Scientist: The target is CcdB, a bacterial toxin that poisons DNA gyrase, and the binder is a nanobody.

Target: MAQFDLYRNPNPETNTYIPYLLDVQADLLDVLATRVVAPLYTLESISKPLRYLNPVLEINGERLVLSTAELAAVSAGILAEPVGNVQRYRDEVIAALDFTFTGI

Starting binder: DVQLVESGGGLVQAGGSLRLSCAASGFTISEYNMYWGRQAPGKGREWVSGIVGFSGLEAYAKSVKGRFTISRDNAKNTLYLQMNNLKPEDTALYYCARFDLAENGTTYWGQGTQVTVSS

Predicted starting complex, target first:
């Protein structure tokens, strides 16, 4: 498990509009039994994403909206194998997290 | 204790409008992700629309985007669904729910309010 690893959302009630969960937890914390994740919504489902809070990521031709206001700690056991890593979006993801915690 | 009570359903002609309400108690709706779902006879549950807690980010199913608007009044602790240009295929039991990502799904449900759209 690594920071910015991408996982499929296993919940069939929500995975049609939240296809992925993004691991945002620092790699130094790999020993914990939980991971801090944020959901990725399909862009088509979202109305008026907030510029700094909700960055848009393109993953395999699919545009997704990160909702950093919905951070959650989940058991590592519910996360299957990662399906990708979005380290290339590090600056955007970190800026959104900073905005979530500090407002700037 | 957590309660969700839906109201505002009814019988309406196609092309008409309804506004659904979901009164929440036992928690502050602005601190949780809330959504509307629906279940038509003989079908599984379908997500309709959601609103993210503190950010207020709104999301919609493709079938309702542009016709339905989710909103909330945090002072009244109430979630709303404004449904415009209703179609017979919108006929369903509509329910609100509190979504909790950490618990991998919907934590609490209302009993629902029936919406029936006549052609």
């Amino acid at each position: 498990m690594a920071q910015f690893d991408l996982y499929r959302n296993p919940n069939p009630e929500t995975n049609t509009y939240i296809p992925y969960l993004l691991d945002v937890q620092a790699d130094l914390l790999d020993v914990l039994a939980t991971r801090v994740v944020a959901p990725l919504y399909t862009l088509e489902s979202i109305s008026k994403p907030l510029r700094y809070l909700n960055p848009v990521l393109e993953i395999n031709g699919e545009r997704l909206v990160l909702s950093t206001a919905e951070l959650a700690a989940v058991s590592a056991g519910i996360l299957a194998e990662p399906v990708g890593n979005v380290q290339r979006y590090r600056d955007e993801v970190i800026a959104a997290l900073d905005f979530t915690f500090t407002g700037i | 204790d957590v309660q969700l009570v839906e109201s505002g359903g009814g019988l309406v002609q196609a092309g008409g409008s309804l506004r659904l309400s979901c009164a929440a108690s036992g928690f502050t709706i602005s601190e949780y992700n809330m959504y509307w779902g629906r279940q038509a006879p003989g079908k599984g549950r379908e997500w309709v629309s959601g609103i993210v807690g503190f950010s207020g980010l709104e999301a919609y199913a493709k079938s309702v985007k542009g016709r339905f608007t989710i909103s909330r009044d945090n002072a009244k602790n109430t979630l709303y669904l404004q449904m415009n240009n209703l179609k017979p295929e919108d006929t369903a039991l509509y329910y609100c729910a509190r979504f909790d990502l950490a618990e991998n799904g919907t934590t609490y449900w209302g009993q629902g309010t029936q919406v029936t759209v006549s052609s």

Where do they meet?

Colleague: The site spans the target's loops around Glu13, Ser47 and Glu70, with nearby strand and helix residues such as Tyr41 and Ile78. Numbering is sequential along each chain, with no antibody scheme. All structures and binding changes here are computed predictions, not observations.

Scientist: Each mutant is compared with the parent, the best design so far. How would Leu101Glu/Asn104Val change engagement with the target?

Colleague: It weakens predicted engagement. In the binder's CDR3, Leu101 rests against target Leu21, Pro39 and Ala72, and Asn104 against target Ile78. The mutant cannot be placed reliably. A charge probably suits that hydrophobic patch poorly, though either edit could be responsible.

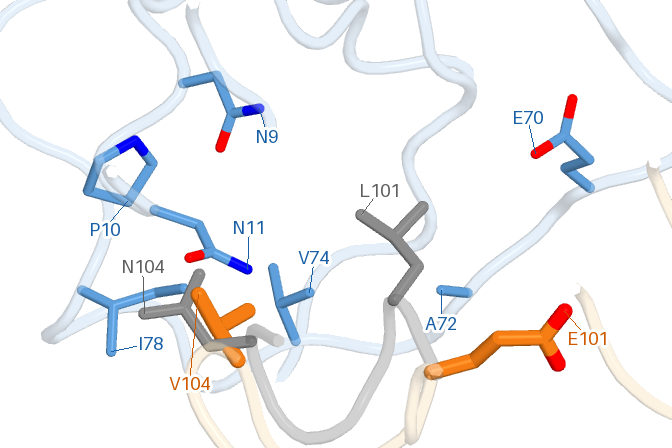
Leu101Glu/Asn104Val near target Ala72, Val74 and Ile78, with old side chains gray, new ones orange and target residues blue. Here and below, any dashes link polar atoms that lie close in one sampled model; a bond that most other predictions lack is treated as absent in the text.

Scientist: Is Ser55Glu/Leu101Tyr a gain or a loss for binding?

Colleague: A predicted loss, with no dependable pose. Binder Ser55, in CDR2, only grazes target Leu50, Leu53 and Ala69. Glutamate there might repel target Glu70, or tyrosine might crowd the patch that binder Leu101 occupies.

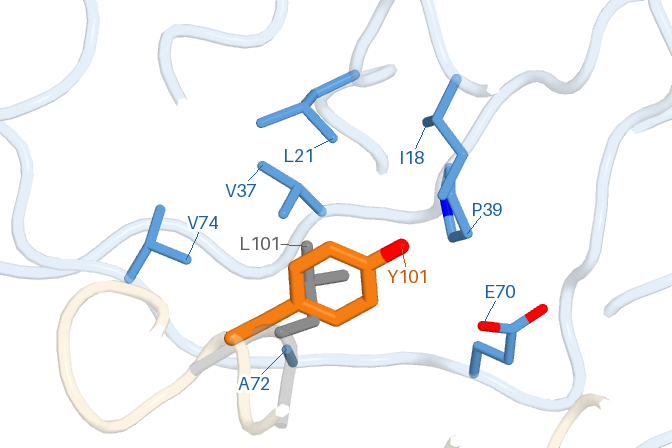
Leu101Tyr near target Leu21, Pro39 and Ala72.

Scientist: Is Val52Gly a gain-of-affinity edit?

Colleague: Yes, predicted affinity improves greatly, and this becomes the parent. Binder Val52 presses on target Glu70, whereas glycine hardly reaches it. Hydrogen bonds appear from binder Asn33 to target Tyr41 and binder Ser55 to target Glu70, while binder Tyr35 meets target Thr14. Removing the side chain apparently lets its neighbours settle closer.

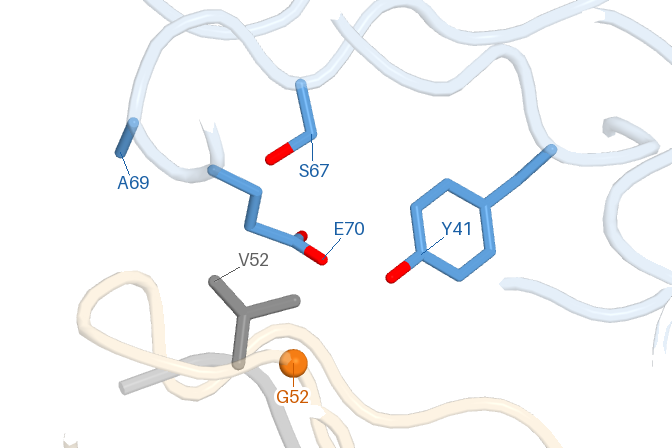
Val52Gly near target Tyr41 and Glu70.

Scientist: How would Asn33Pro change engagement?

Colleague: Modelled engagement weakens sharply. Binder Asn33, in CDR1, hydrogen-bonds to target Tyr41 and Glu70. Proline has no polar side chain to replace those bonds and merely brushes the glutamate.

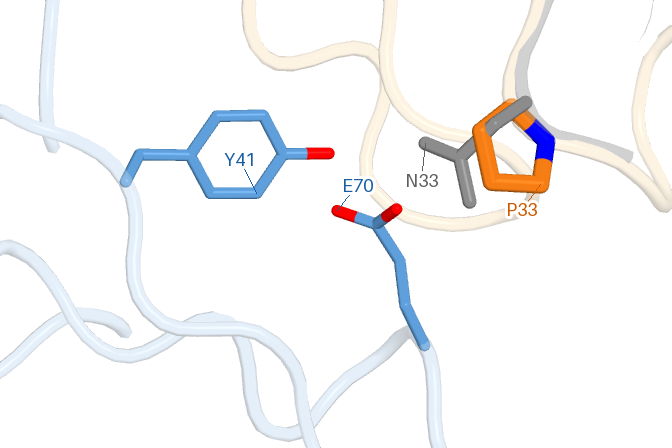
Asn33Pro near target Tyr41 and Glu70.

Scientist: Is Gly52Arg a gain or a loss?

Colleague: A large predicted loss, without a reliable pose. Binder Gly52 lies beside target Tyr41 and Glu70, where arginine probably lacks room despite its complementary charge.

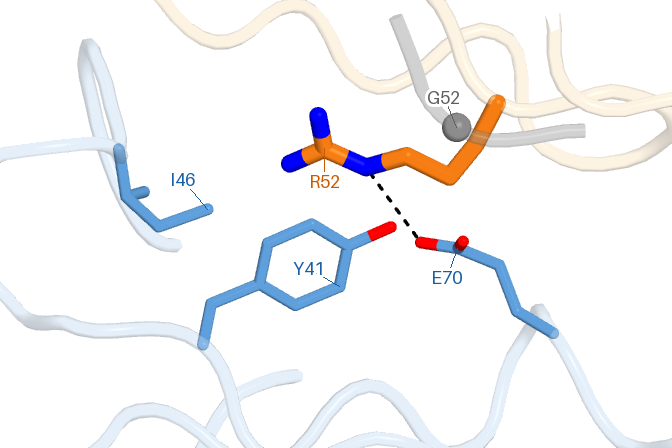
Gly52Arg near target Tyr41, Ile46 and Glu70.

Scientist: Does Ala102Phe raise affinity?

Colleague: No, computed affinity falls steeply. Binder Ala102 skims the target strand from Ala72 to Val74. A rigid ring may not fit there, although the mutant's placement is too uncertain to tell.

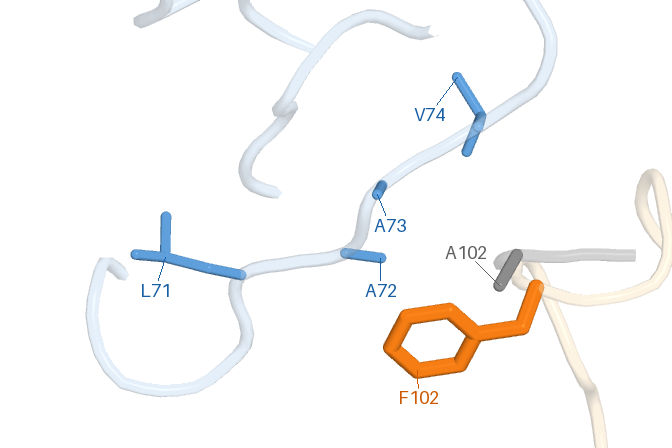
Ala102Phe near target Ala72, Ala73 and Val74.

Scientist: What does Ala102Gln/Gly105Leu do to engagement?

Colleague: It strengthens predicted engagement, and both edits carry forward. Binder Leu105 keeps glycine's backbone hydrogen bond to target Asn11 and adds packing against target Pro10, Leu21 and Ile78, the last of which binder Asn104 releases. Binder Gln102, like alanine, makes little contact, while binder Tyr35 and Tyr95 gain hydrogen bonds to target Glu13. Covering hydrophobic surface plausibly helps, but neither edit is tested alone.

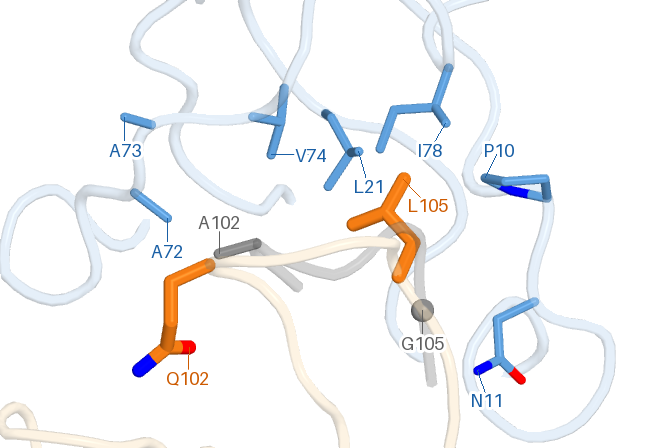
Ala102Gln/Gly105Leu near target Pro10, Leu21, Ala72 and Ile78.

Scientist: Is Asn33Met/Thr106Leu a gain or a loss?

Colleague: A loss, by prediction. Binder Met33 lies against target Ile18, Pro39, Tyr41 and Glu70, but gives up asparagine's hydrogen bonds to target Tyr17, Tyr41 and Glu70. Binder position 106 scarcely meets target Asn11 either way, so the missing bonds are a plausible cause.

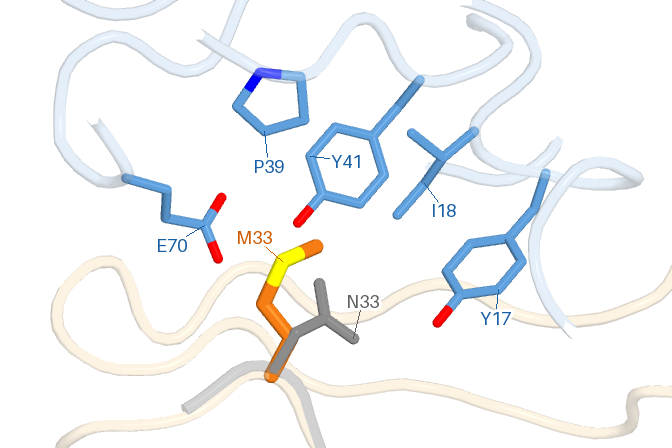
Asn33Met near target Tyr17, Tyr41 and Glu70.

Scientist: Is Gly50Asp a gain-of-affinity edit?

Colleague: No, predicted affinity is about unchanged, so the parent stays. Binder Asp50 packs against and hydrogen-bonds to target Tyr17, which glycine only grazes. Losses elsewhere, including binder Tyr35's bond to target Glu13, may offset that.

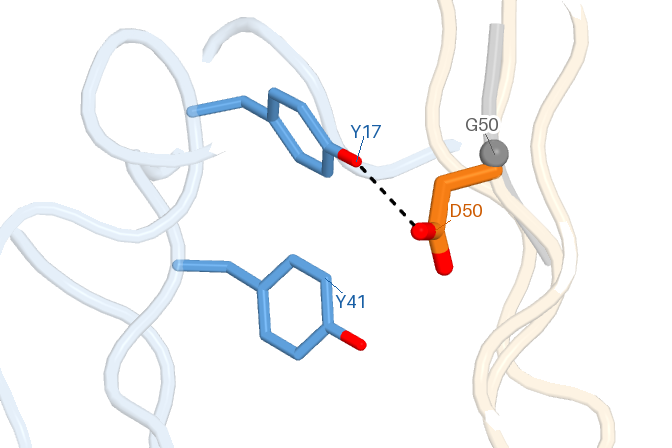
Gly50Asp near target Tyr17 and Tyr41.

Scientist: How would Gly52Arg/Thr106Glu alter engagement?

Colleague: Expected engagement is much weaker, and no trustworthy pose emerges. Binder Thr106 has only a glancing contact with target Asn11. Gly52Arg is very damaging alone, so crowding near target Tyr41 and Glu70 could explain this too.

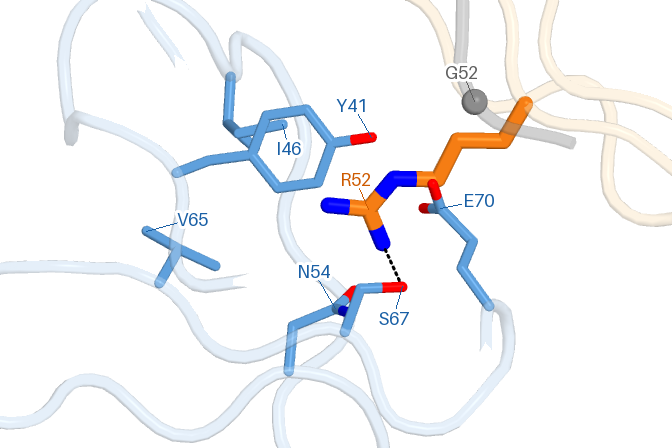
Gly52Arg near target Tyr41, Ser67 and Glu70.

Scientist: Would you call Gly53His/Asn104Tyr a gain or a loss?

Colleague: A large computed loss. Binder His53 leans on target Glu70 and binder Tyr104 on target Ile78, where the parent residues make little contact. However, binder Tyr35 loses its bond to target Glu13, and binder Ser55 its packing on target Glu70. The rings may shift the binder unfavourably.

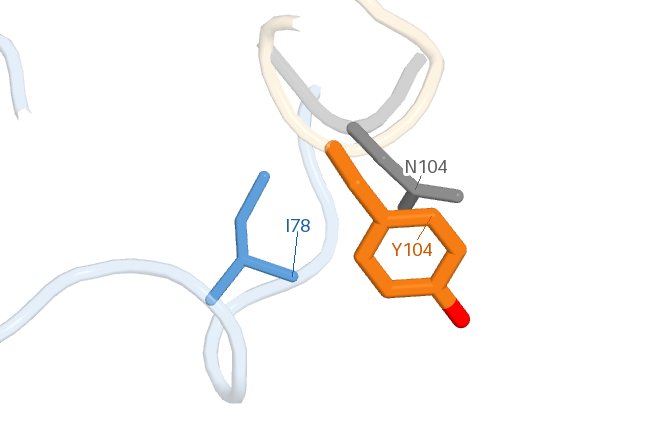
Asn104Tyr near target Ile78.

Scientist: Does Gly52Asp improve affinity?

Colleague: No, it greatly reduces predicted affinity. Unlike glycine, binder Asp52 hydrogen-bonds to target Tyr41 and Ser67, but it puts a negative charge beside target Glu70, which loses its contacts with binder Ser55. Repulsion and crowding probably outweigh the new bonds.

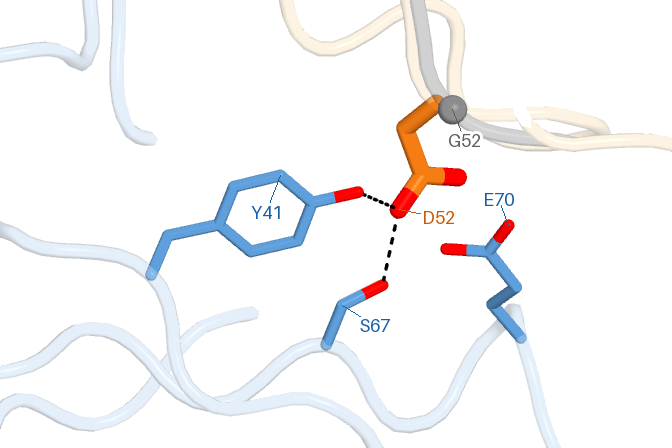
Gly52Asp near target Tyr41, Ser67 and Glu70.

Scientist: How would Tyr35Asp/Phe99His change engagement?

Colleague: Modelled engagement drops a great deal. Binder position 35 trades its contacts with target Glu13 and Thr14 for a hydrogen bond to target Tyr17. Binder Phe99 touches target Asn11, Thr14 and Ile18, while histidine keeps only the threonine. Binder Asn33 also loses its bond to target Tyr41. The more polar pair may fit this loop poorly.

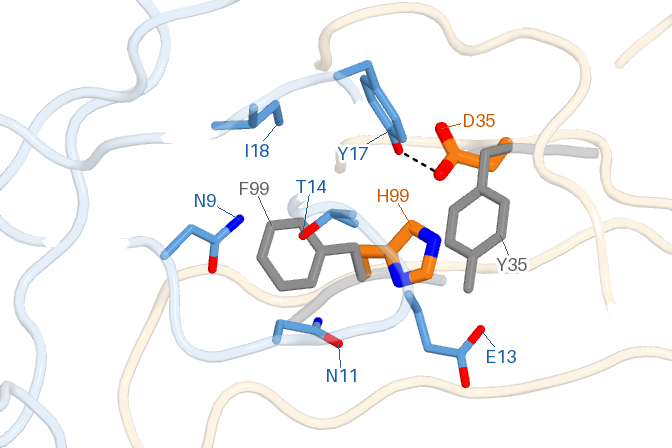
Tyr35Asp/Phe99His near target Glu13, Thr14 and Tyr17.

Scientist: Is Phe99Leu/Thr107Ser a gain or a loss?

Colleague: A predicted gain, giving a new parent. Binder Leu99 retains only the packing on target Thr14, and binder Ser107 preserves threonine's hydrogen bond to target Asn11. Binder Asn104 now reaches target Pro10 and bonds to the backbone of target Ile78, which binder Leu105 lets go. Smaller side chains may let CDR3 resettle, but their separate effects are unknown.

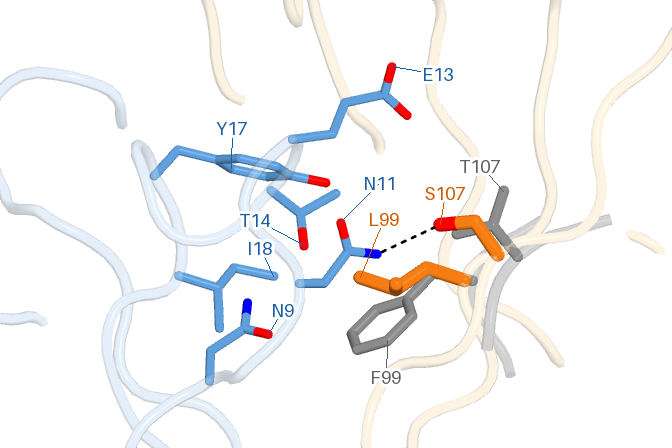
Phe99Leu/Thr107Ser near target Asn11, Thr14 and Ile18.

Scientist: Does Gly53Gln/Asn104Met raise affinity?

Colleague: No, computed affinity stays about level, and the parent is kept. Binder Gln53 adds packing on target Glu70 and a bond to target Leu71's backbone. Binder Met104 nestles against target Leu21, Val74 and Ile78 but forfeits asparagine's hydrogen bond. These changes may cancel.

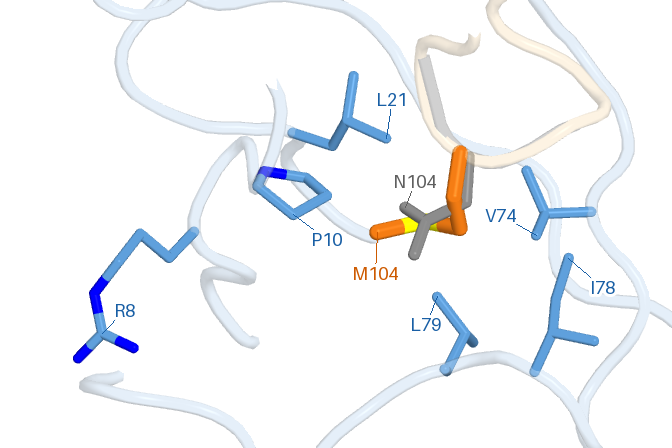
Asn104Met near target Leu21, Val74 and Ile78.

Scientist: What does Ser55Asn/Leu99Thr do to engagement?

Colleague: It severely weakens predicted engagement, leaving the pose uncertain. Asparagine may disturb binder Ser55's bond to target Glu70, or threonine may cover target Thr14 less well than binder Leu99 does.

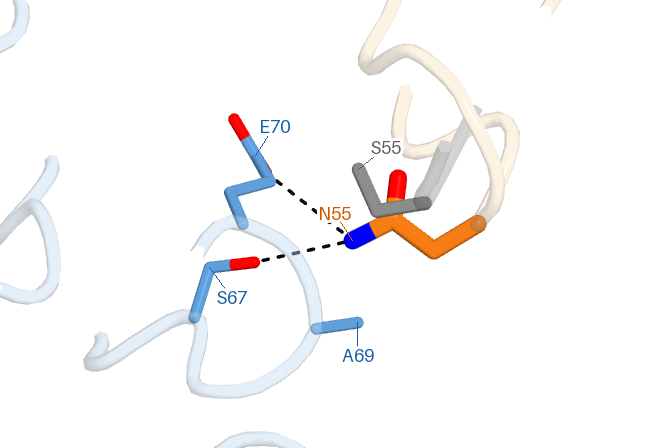
Ser55Asn near target Ser67, Ala69 and Glu70.

Scientist: Is Leu101Phe a gain or a loss?

Colleague: A predicted loss. Both side chains sit against target Pro39 and Ala72. Binder Arg45 gains a salt bridge to target Glu13, while some packing on target Glu13 and Pro10 disappears. The contacts do not clearly explain the result.

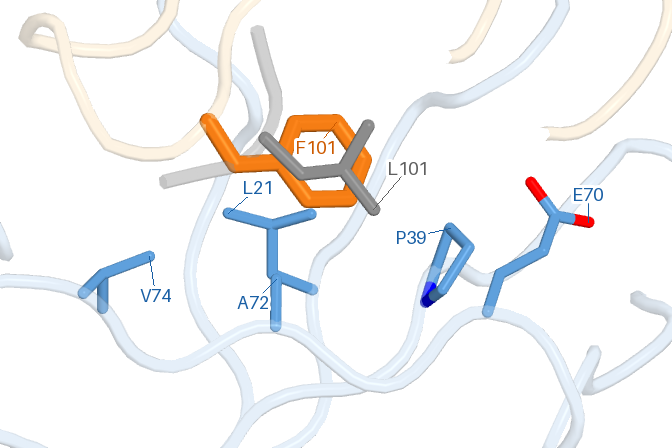
Leu101Phe near target Leu21, Pro39 and Ala72.

Scientist: Which design ranks best overall?

Colleague: The one carrying Val52Gly/Phe99Leu/Ala102Gln/Gly105Leu/Thr107Ser. It is predicted to bind far better than the start, with a confidently modelled interface.

Its sequence: DVQLVESGGGLVQAGGSLRLSCAASGFTISEYNMYWGRQAPGKGREWVSGIGGFSGLEAYAKSVKGRFTISRDNAKNTLYLQMNNLKPEDTALYYCARLDLQENLTSYWGQGTQVTVSS

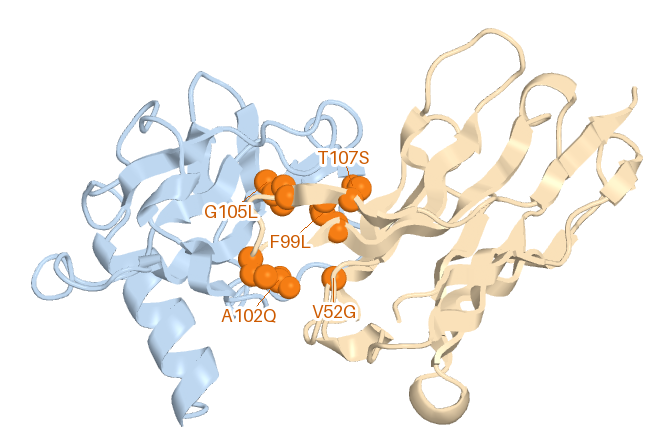
The whole final complex, with the target pale blue, the binder pale orange and side chains that differ from the start as orange spheres.

Scientist: So what does this target want from a binder?

Colleague: Around target Tyr41 and Glu70, the predictions favor glycine at binder position 52, flanked by small hydrogen-bonding side chains, Asn33 and Ser55. Binder Glu58 and Tyr60 make backbone bonds to target Ser47 and Ser45, while binder Tyr35, Tyr95 and Trp109 offer hydrogen bonds to target Glu13, though most of these positions are never varied.

In CDR3, they favor leucines: binder 99 against target Thr14, binder 101 against target Pro39 and Ala72, and binder 105 against target Asn9 and Leu21. Binder Asn104 and Ser107 add hydrogen bonds. The support for binder 99, 105 and 107 comes only from paired edits.

On the binder, they argue against valine, arginine or aspartate at 52, sacrificing the hydrogen bonds at 33, and phenylalanine at 101 or 102. Extra contacts seem to offer little when they disrupt the polar network around target Glu13, Tyr41 and Glu70.